The target is ribosome recycling factor from Pseudoalteromonas.

Target sequence: MFDIQLNSFVRRVNHASELKSIIKATGAQLNRKGRSRNWRLQGNWSQCELIIQSIQQQDEPSWHWVLEVLNKLKPKPSIADLVDEINANPNITLQQLMIKTDCSLIEARKAFDLVAWE

Starting minibinder sequence: SELRRETEELRRMVERGEGPIQASFRMSVNLLNMVRQSEELSEAEKRELSRMLEEIQRRILRILANQ

Folding the sequences together gives this model.
């Protein structure tokens, strides 16, 4: 579950009504905090991921700061998670793994080394 | 395996009380990602399917906006 504040939300995004509709379509709760410019976004991790995917599907740069906030909330993958990803997609490259999982180069190399050692 | 994951998520959505509109939106988002990331579809096929899925998303959002 996540619960965050989006500061100056409507002021910072173009087409705010469309983005609000997308967020609500995921089932997440989006509410204005009293009379402030700030909004509260609440949901589960499945909804968080869906919001991220929905924003990525749109070509609207003003929405990307919301994407960045949500990506920072997701737990970073463990080395075991990286190994599982490599085993699930054995053709994945080191760069593709880093892009997909948002891990460091050191973590990606370590995960590949662990798969090779086995 | 992708179908099993999507089916299980739909089941969990019903258990949480989320309605068919939210389920439809989630499915349309997932399908659009699958089309765009496909290595098996031609570029023409990707464009056609993407256009259809984007229209479905827009209609779902219009339905929600009218509630």
């Amino acid at each position: 579950m996540f619960d965050i504040q989006l500061n100056s939300f409507v002021r910072r995004v173009n087409h705010a009504s469309e983005l609000k509709s997308i967020i609500k379509a995921t089932g997440a709760q989006l509410n204005r905090k009293g009379r402030s410019r700030n909004w509260r976004l609440q949901g589960n991790w499945s909804q968080c991921e869906l919001i991220i995917q929905s924003i990525q599907q749109q070509d609207e740069p003003s929405w990307h700061w919301v994407l960045e906030v949500l990506n920072k909330l997701k737990p970073k993958p463990s080395i075991a998670d990286l190994v599982d990803e490599i085993n699930a997609n054995p053709n994945i490259t080191l760069q593709q793994l880093m892009i997909k999982t948002d891990c460091s180069l050191i973590e990606a190399r370590k995960a590949f080394d662990l798969v090779a050692w086995e | 395996s992708e179908l099993r994951r999507e089916t299980e998520e739909l089941r969990r959505m019903v258990e949480r009380g989320e309605g068919p509109i939210q389920a439809s939106f989630r499915m349309s988002v997932n399908l659009l990602n699958m089309v765009r990331q496909s290595e098996e579809l031609s570029e023409a096929e990707k464009r056609e399917l993407s256009r259809m899925l984007e229209e479905i998303q827009r209609r779902i959002l219009r339905i929600l906006a009218n509630q």

All structures and outcomes below are computed predictions, and none has been confirmed by experiment.

## Variant 1: R26D

What does R26D, a charge reversal in the binder's second helix, do to the starting design?

Result: It ranks far worse. Binder Arg26 hydrogen-bonds to target Ser46 and rests against Leu50, whereas the aspartate variant cannot be placed reliably. A short, charged side chain may be a poor neighbor for that leucine.

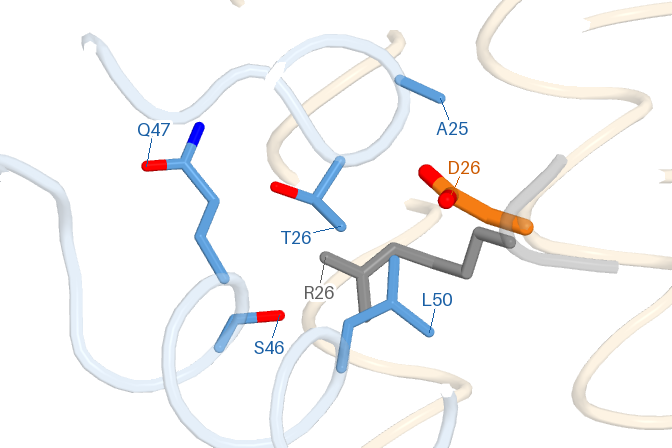
R26D laid onto the earlier pose, with the old side chain gray, the new one orange, and target residues including Ser46, Gln47 and Leu50 blue. In every panel, a dashed line is a polar contact in that particular model; a bond that most other predictions lack is treated as absent in the text.

## Variant 2: L64W

How does L64W, in the binder's third helix, fare?

Result: The calculation strongly disfavors it. Binder Leu64 lies against target Ala25, and with tryptophan no dependable complex emerges. The bulky indole probably lacks room there.

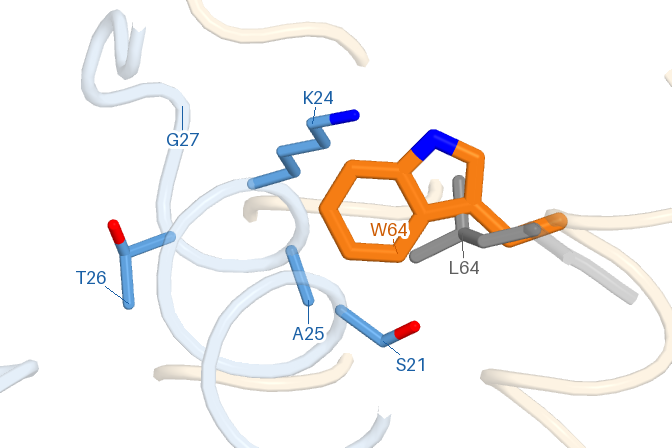
L64W laid onto the earlier pose, near target Ser21, Lys24 and Ala25.

## Variant 3: R26K

What follows from R26K, which keeps the positive charge?

Result: The ranking is about the same, so the starting sequence remains the working design. Lysine still covers target Leu50, while the hydrogen bonds to target Ser46 from binder positions 9 and 26 disappear. Those bonds seem to contribute little.

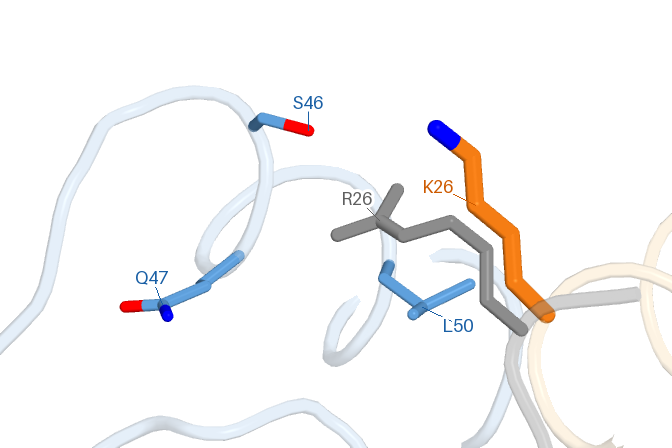
R26K beside target Ser46, Gln47 and Leu50.

## Variant 4: F25L

What happens when F25L removes an aromatic ring from the second helix?

Result: By the model, this variant is much less likely to bind. Binder Phe25 spans target Ile22, Ala25 and Thr26, and leucine leaves the binder's placement uncertain. The patch may need a broad, flat ring to cover it.

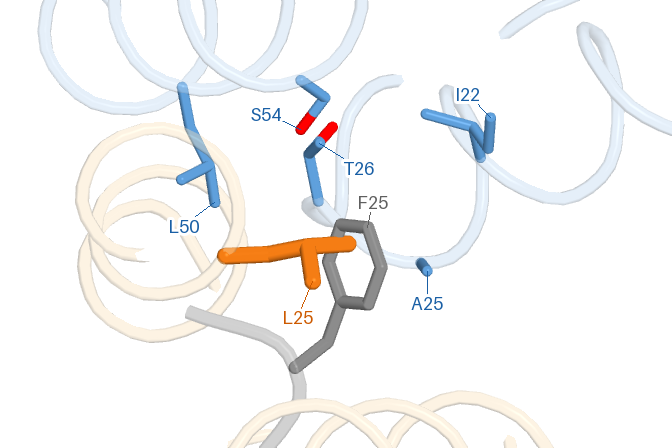
F25L laid onto the earlier pose, facing target Ile22, Ala25 and Thr26.

## Variant 5: N30E

Where does N30E, adding an acid to the second helix, rank?

Result: It is roughly level with the working design and is not kept. Binder Asn30 only grazes target Leu50 and Gln53, and glutamate finds no lasting partner. The binder shifts and loses both hydrogen bonds to target Ser46, again without evident cost.

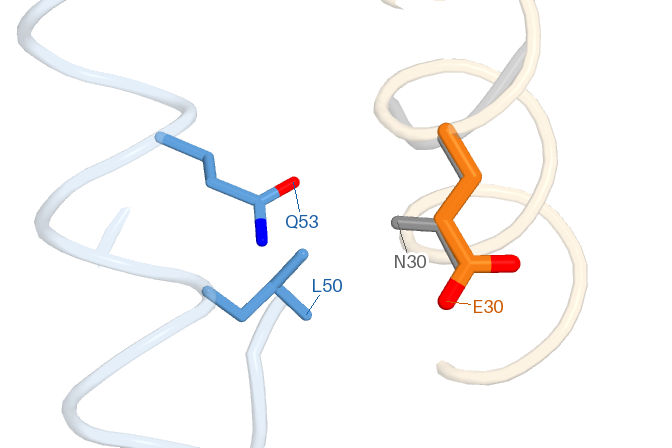
N30E near target Leu50 and Gln53.

## Variant 6: R36I

What is the effect of R36I, late in the second helix?

Result: It is computed to be highly unfavorable. Binder Arg36 lies along target Gln57 and hydrogen-bonds to its backbone, while isoleucine yields no trustworthy arrangement. Its branching close to the backbone may suit this helical site poorly, though the contacts cannot establish that.

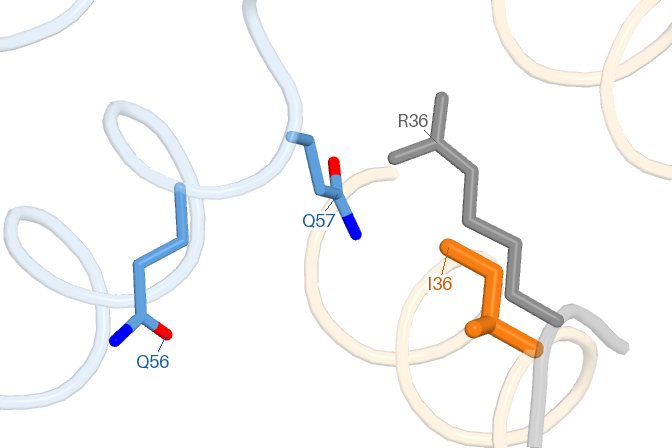
R36I laid onto the earlier pose, by target Gln56 and Gln57.

## Variant 7: E9R

How does the model treat E9R, a charge reversal in the first helix?

Result: The variant ranks worse. Binder Glu9 hydrogen-bonds to target Ser46, but arginine makes no persistent contact, the binder moves, and its Arg26 also lets go of Ser46. Other variants lose both bonds harmlessly, so these losses alone do not explain the drop.

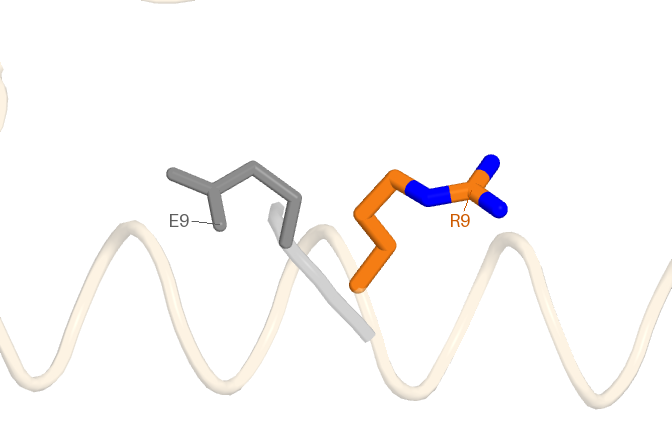
E9R with the old binder laid onto the new pose and no target residue close enough to draw.

## Variant 8: Q22A

What comes of trimming a second-helix side chain with Q22A?

Result: The substitution is expected to reduce affinity. Binder Gln22 merely brushes the target from Lys24 to Gly27, yet the alanine variant has no well-defined placement. Such light contacts do not readily account for the effect.

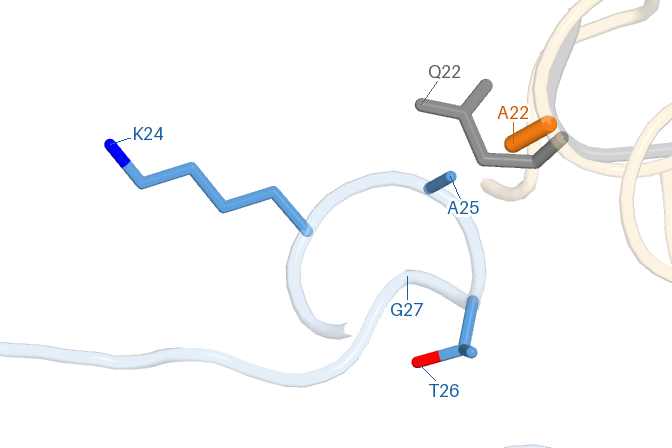
Q22A laid onto the earlier pose, alongside target Lys24, Ala25, Thr26 and Gly27.

## Variant 9: R26V

How does R26V, bringing in a small nonpolar residue, compare?

Result: The calculation shows no real preference, and Arg26 stays. Valine retains the contact with target Leu50, although the Ser46 bonds go and binder Phe25 draws away from target Ile22 and Thr26. Nonpolar contact appears to matter more than positive charge at position 26.

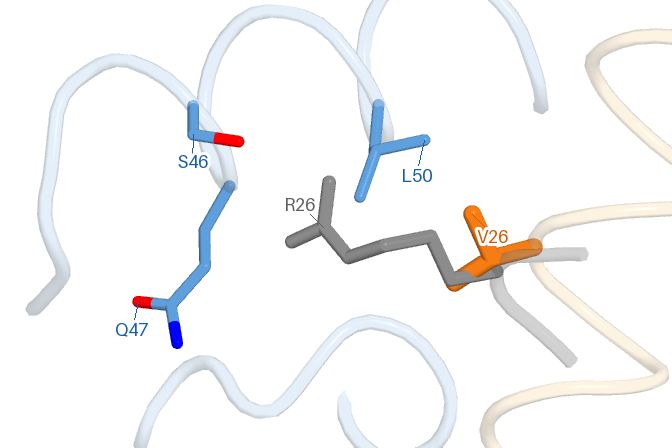
R26V beside target Ser46, Gln47 and Leu50.

## Variant 10: F25Y

What does adding a ring hydroxyl through F25Y do?

Result: It ranks better, and F25Y enters the working design. Binder Tyr25 still lies against target Ala25 and Thr26, gives up Ile22, and gains a hydrogen bond to Ser54. The benefit plausibly comes from reaching a polar partner while keeping the ring.

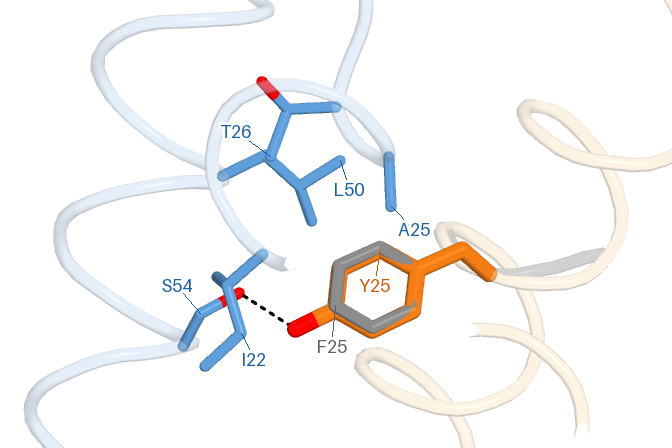
F25Y among target Ile22, Ala25, Thr26, Leu50 and Ser54.

## Variant 11: L32D

With Tyr25 in place, how does L32D in the second helix fare?

Result: The calculation disfavors it. Aspartate touches target Gln57 as leucine does, and binder Tyr25 gains contact with target Leu50. However, hydrogen bonds are lost from binder Glu18 to target Gln47 and from binder Gln57 to target Gln57. Partly burying a charge may add to the cost.

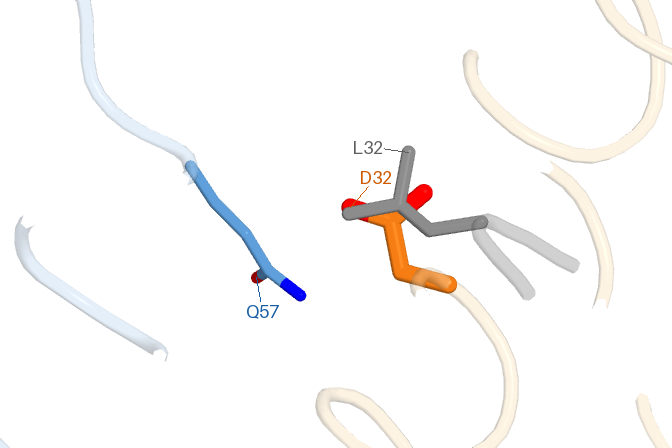
L32D next to target Gln57, with the old binder laid onto the new pose.

## Variant 12: R36L

What happens when R36L puts leucine in place of arginine?

Result: Predicted affinity is essentially unchanged, and the substitution is not adopted. Leucine loses the arginine's hold on target Gln57, the binder shifts, and its Glu18 no longer bonds to target Gln47. The arginine's contacts thus look dispensable. Leucine suits helices better than isoleucine, which could explain the contrast with R36I, but the two variants also differ at position 25.

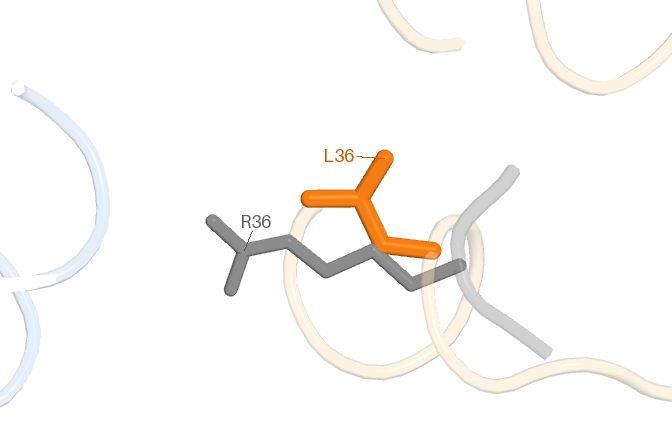
R36L with the old binder laid onto the new pose and no target residue near enough to show.

## Variant 13: Y25S

How does Y25S, a hydroxyl without the ring, rank?

Result: It ranks far worse. Binder Tyr25 covers target Ala25 and Thr26 and bonds to Ser54, whereas serine gives no credible complex. Together with F25L, this suggests that the ring's size and reach are needed.

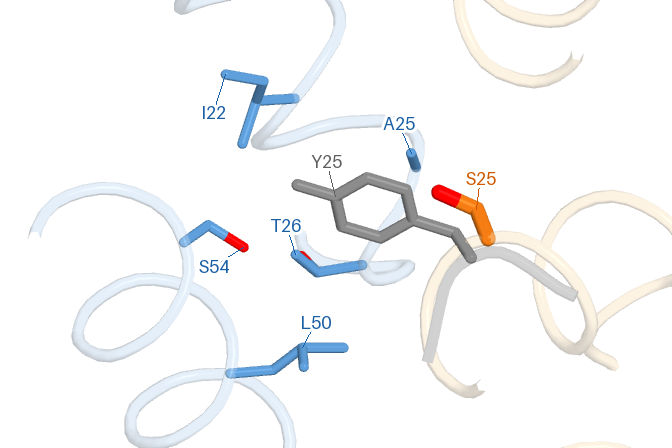
Y25S laid onto the earlier pose, facing target Ala25, Thr26 and Ser54.

## Variant 14: E54F

What is the effect of E54F, an acid-to-aromatic substitution in the third helix?

Result: It is expected to enhance affinity greatly and joins F25Y in the working design. Binder Glu54 has no regular target partner, and phenylalanine only skims target Gln57 and Gln58. Elsewhere, binder Tyr25 gains contact with target Leu50, and binder Leu64 forms a backbone hydrogen bond with target Lys24. Binder Glu18 loses its bond to target Gln47, and binder Arg36 stops lying along target Gln57. The gain may therefore be indirect, arising from how the helices settle onto the target.

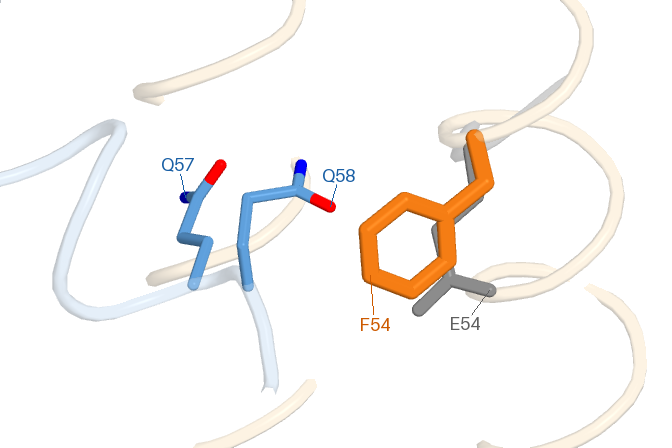
E54F near target Gln57 and Gln58.

## Variant 15: L64A

What does shortening a third-helix side chain with L64A do?

Result: It is computed to be about neutral, and Leu64 stays. Alanine keeps the contact with target Ala25 but loses the packing and backbone bond with Lys24, while binder Gln22 settles against target Gly27. This site seems to tolerate a smaller residue much more readily than a larger one.

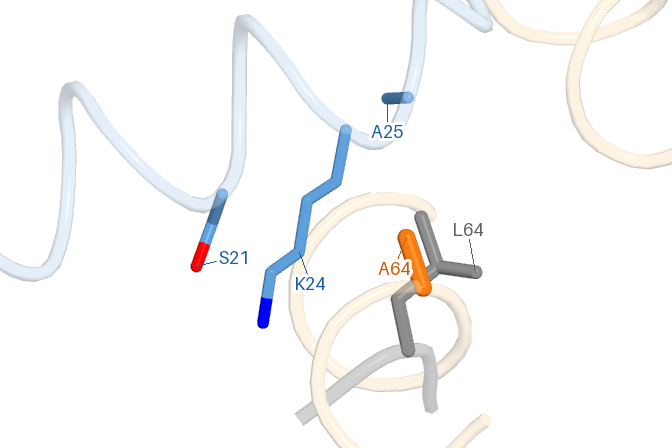
L64A by target Ser21, Lys24 and Ala25.

## Variant 16: Q22E

How does Q22E, exchanging an amide for an acid, compare?

Result: The model makes binding far less likely. Binder Gln22 lightly touches target Lys24, Ala25 and Gly27. Glutamate sits more firmly against Gly27, but binder Leu64 loses its contacts with Lys24. L64A sheds those without penalty, so a likelier cause is the negative charge near the target's backbone.

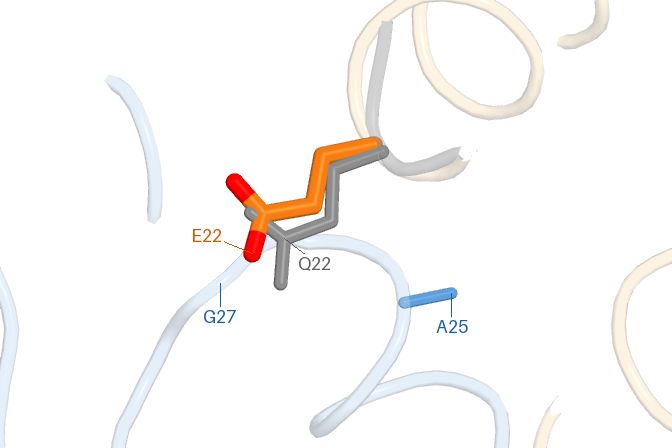
Q22E near target Ala25 and Gly27, with the old binder laid onto the new pose.

## Variant 17: L61N

What follows when L61N makes a third-helix position polar?

Result: It is computed to be unfavorable. Binder Leu61 rests on target Ser21 and Ile22, and asparagine keeps only Ser21. Losing the hydrophobic pairing with Ile22 probably outweighs the renewed packing of binder Arg36 against target Gln57.

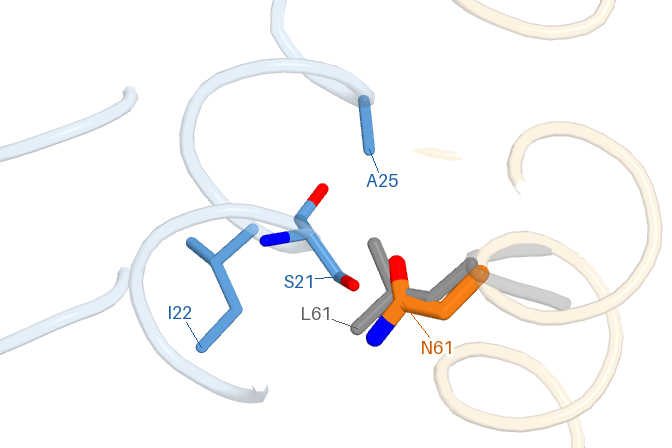
L61N facing target Ser21, Ile22 and Ala25, with the old binder laid onto the new pose.

## Variant 18: R26T

Where does R26T, with its small polar side chain, rank?

Result: It ranks worse than the working design. Threonine touches target Leu50 and lacks the Ser46 bond, just as lysine and valine do. Like aspartate, it may bring a polar group too close to the leucine, although the working design has changed since those comparisons.

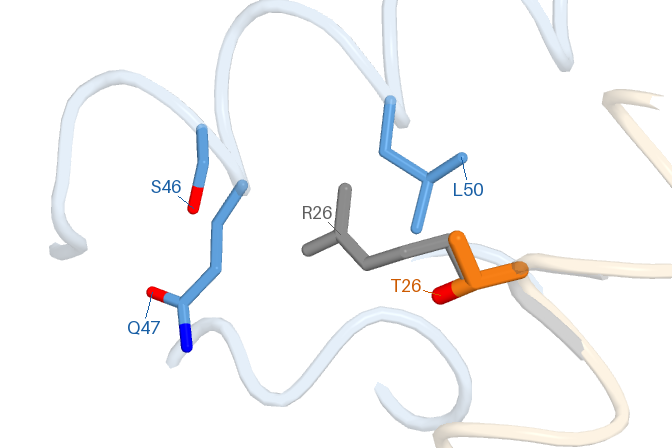
R26T beside target Ser46, Gln47 and Leu50.

## Variant 19: Q57R

What does Q57R, in the binder's third helix, do?

Result: It is disfavored by the calculation. Arginine hydrogen-bonds to target Gln57 as the binder's glutamine does, and binder Arg36 regains packing there. Yet binder Tyr25 parts from target Thr26, and binder Leu64 from target Lys24. The longer side chain may keep its bond at the expense of the fit elsewhere.

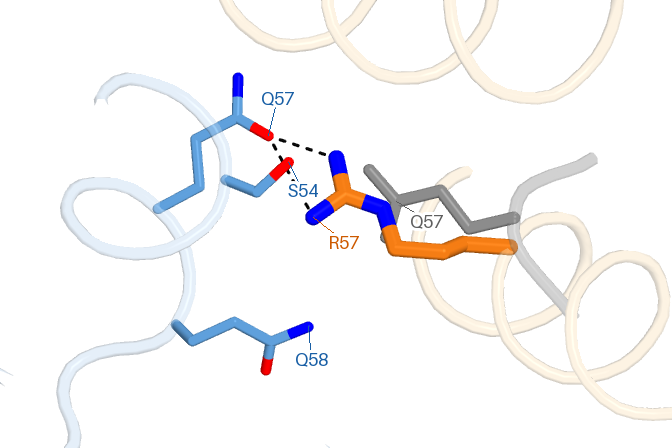
Q57R near target Ser54, Gln57 and Gln58, with the old binder laid onto the new pose.

## What the predictions favor

The best design is variant 14, which carries F25Y and E54F. It ranks far better than the start, and its interface is predicted with confidence.

Final sequence: SELRRETEELRRMVERGEGPIQASYRMSVNLLNMVRQSEELSEAEKRELSRMLFEIQRRILRILANQ

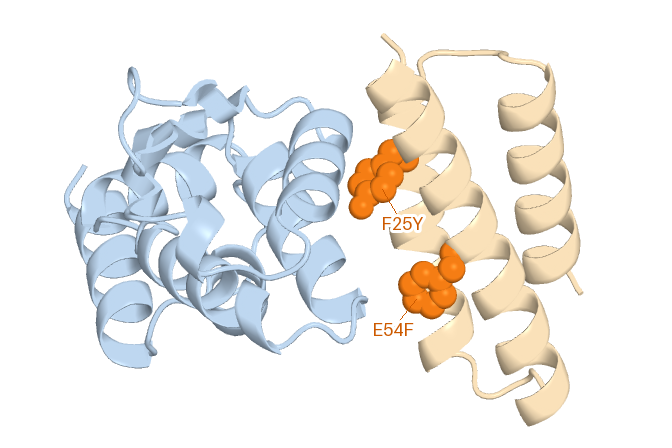
The final complex, with the target pale blue, the binder pale orange, and the F25Y and E54F side chains as orange spheres.

The predictions favor a binder that meets this target with its second and third helices. Binder position 25 calls for an aromatic ring, preferably tyrosine, which covers target Ala25, Thr26 and Leu50 and bonds to Ser54. Position 26 does best with nonpolar carbons to offer target Leu50, whether from arginine, lysine or valine. Binder Leu61 supplies hydrophobic contact with target Ile22, and position 64 accepts leucine or alanine against target Ala25.

Target Gln57 is surrounded by binder Val29, Leu32, Asn33, Arg36 and Gln57, though Val29 and Asn33 are untested and Arg36 can give way to leucine. At the edges, binder Phe54 is strongly preferred to glutamate, and Gln22 is worth keeping despite its light contacts.

In the binder, the predictions argue against acids at positions 22, 26 and 32, loss of the ring at 25, alanine at 22, threonine at 26, isoleucine at 36, asparagine at 61, tryptophan at 64, and arginine at 9 or 57.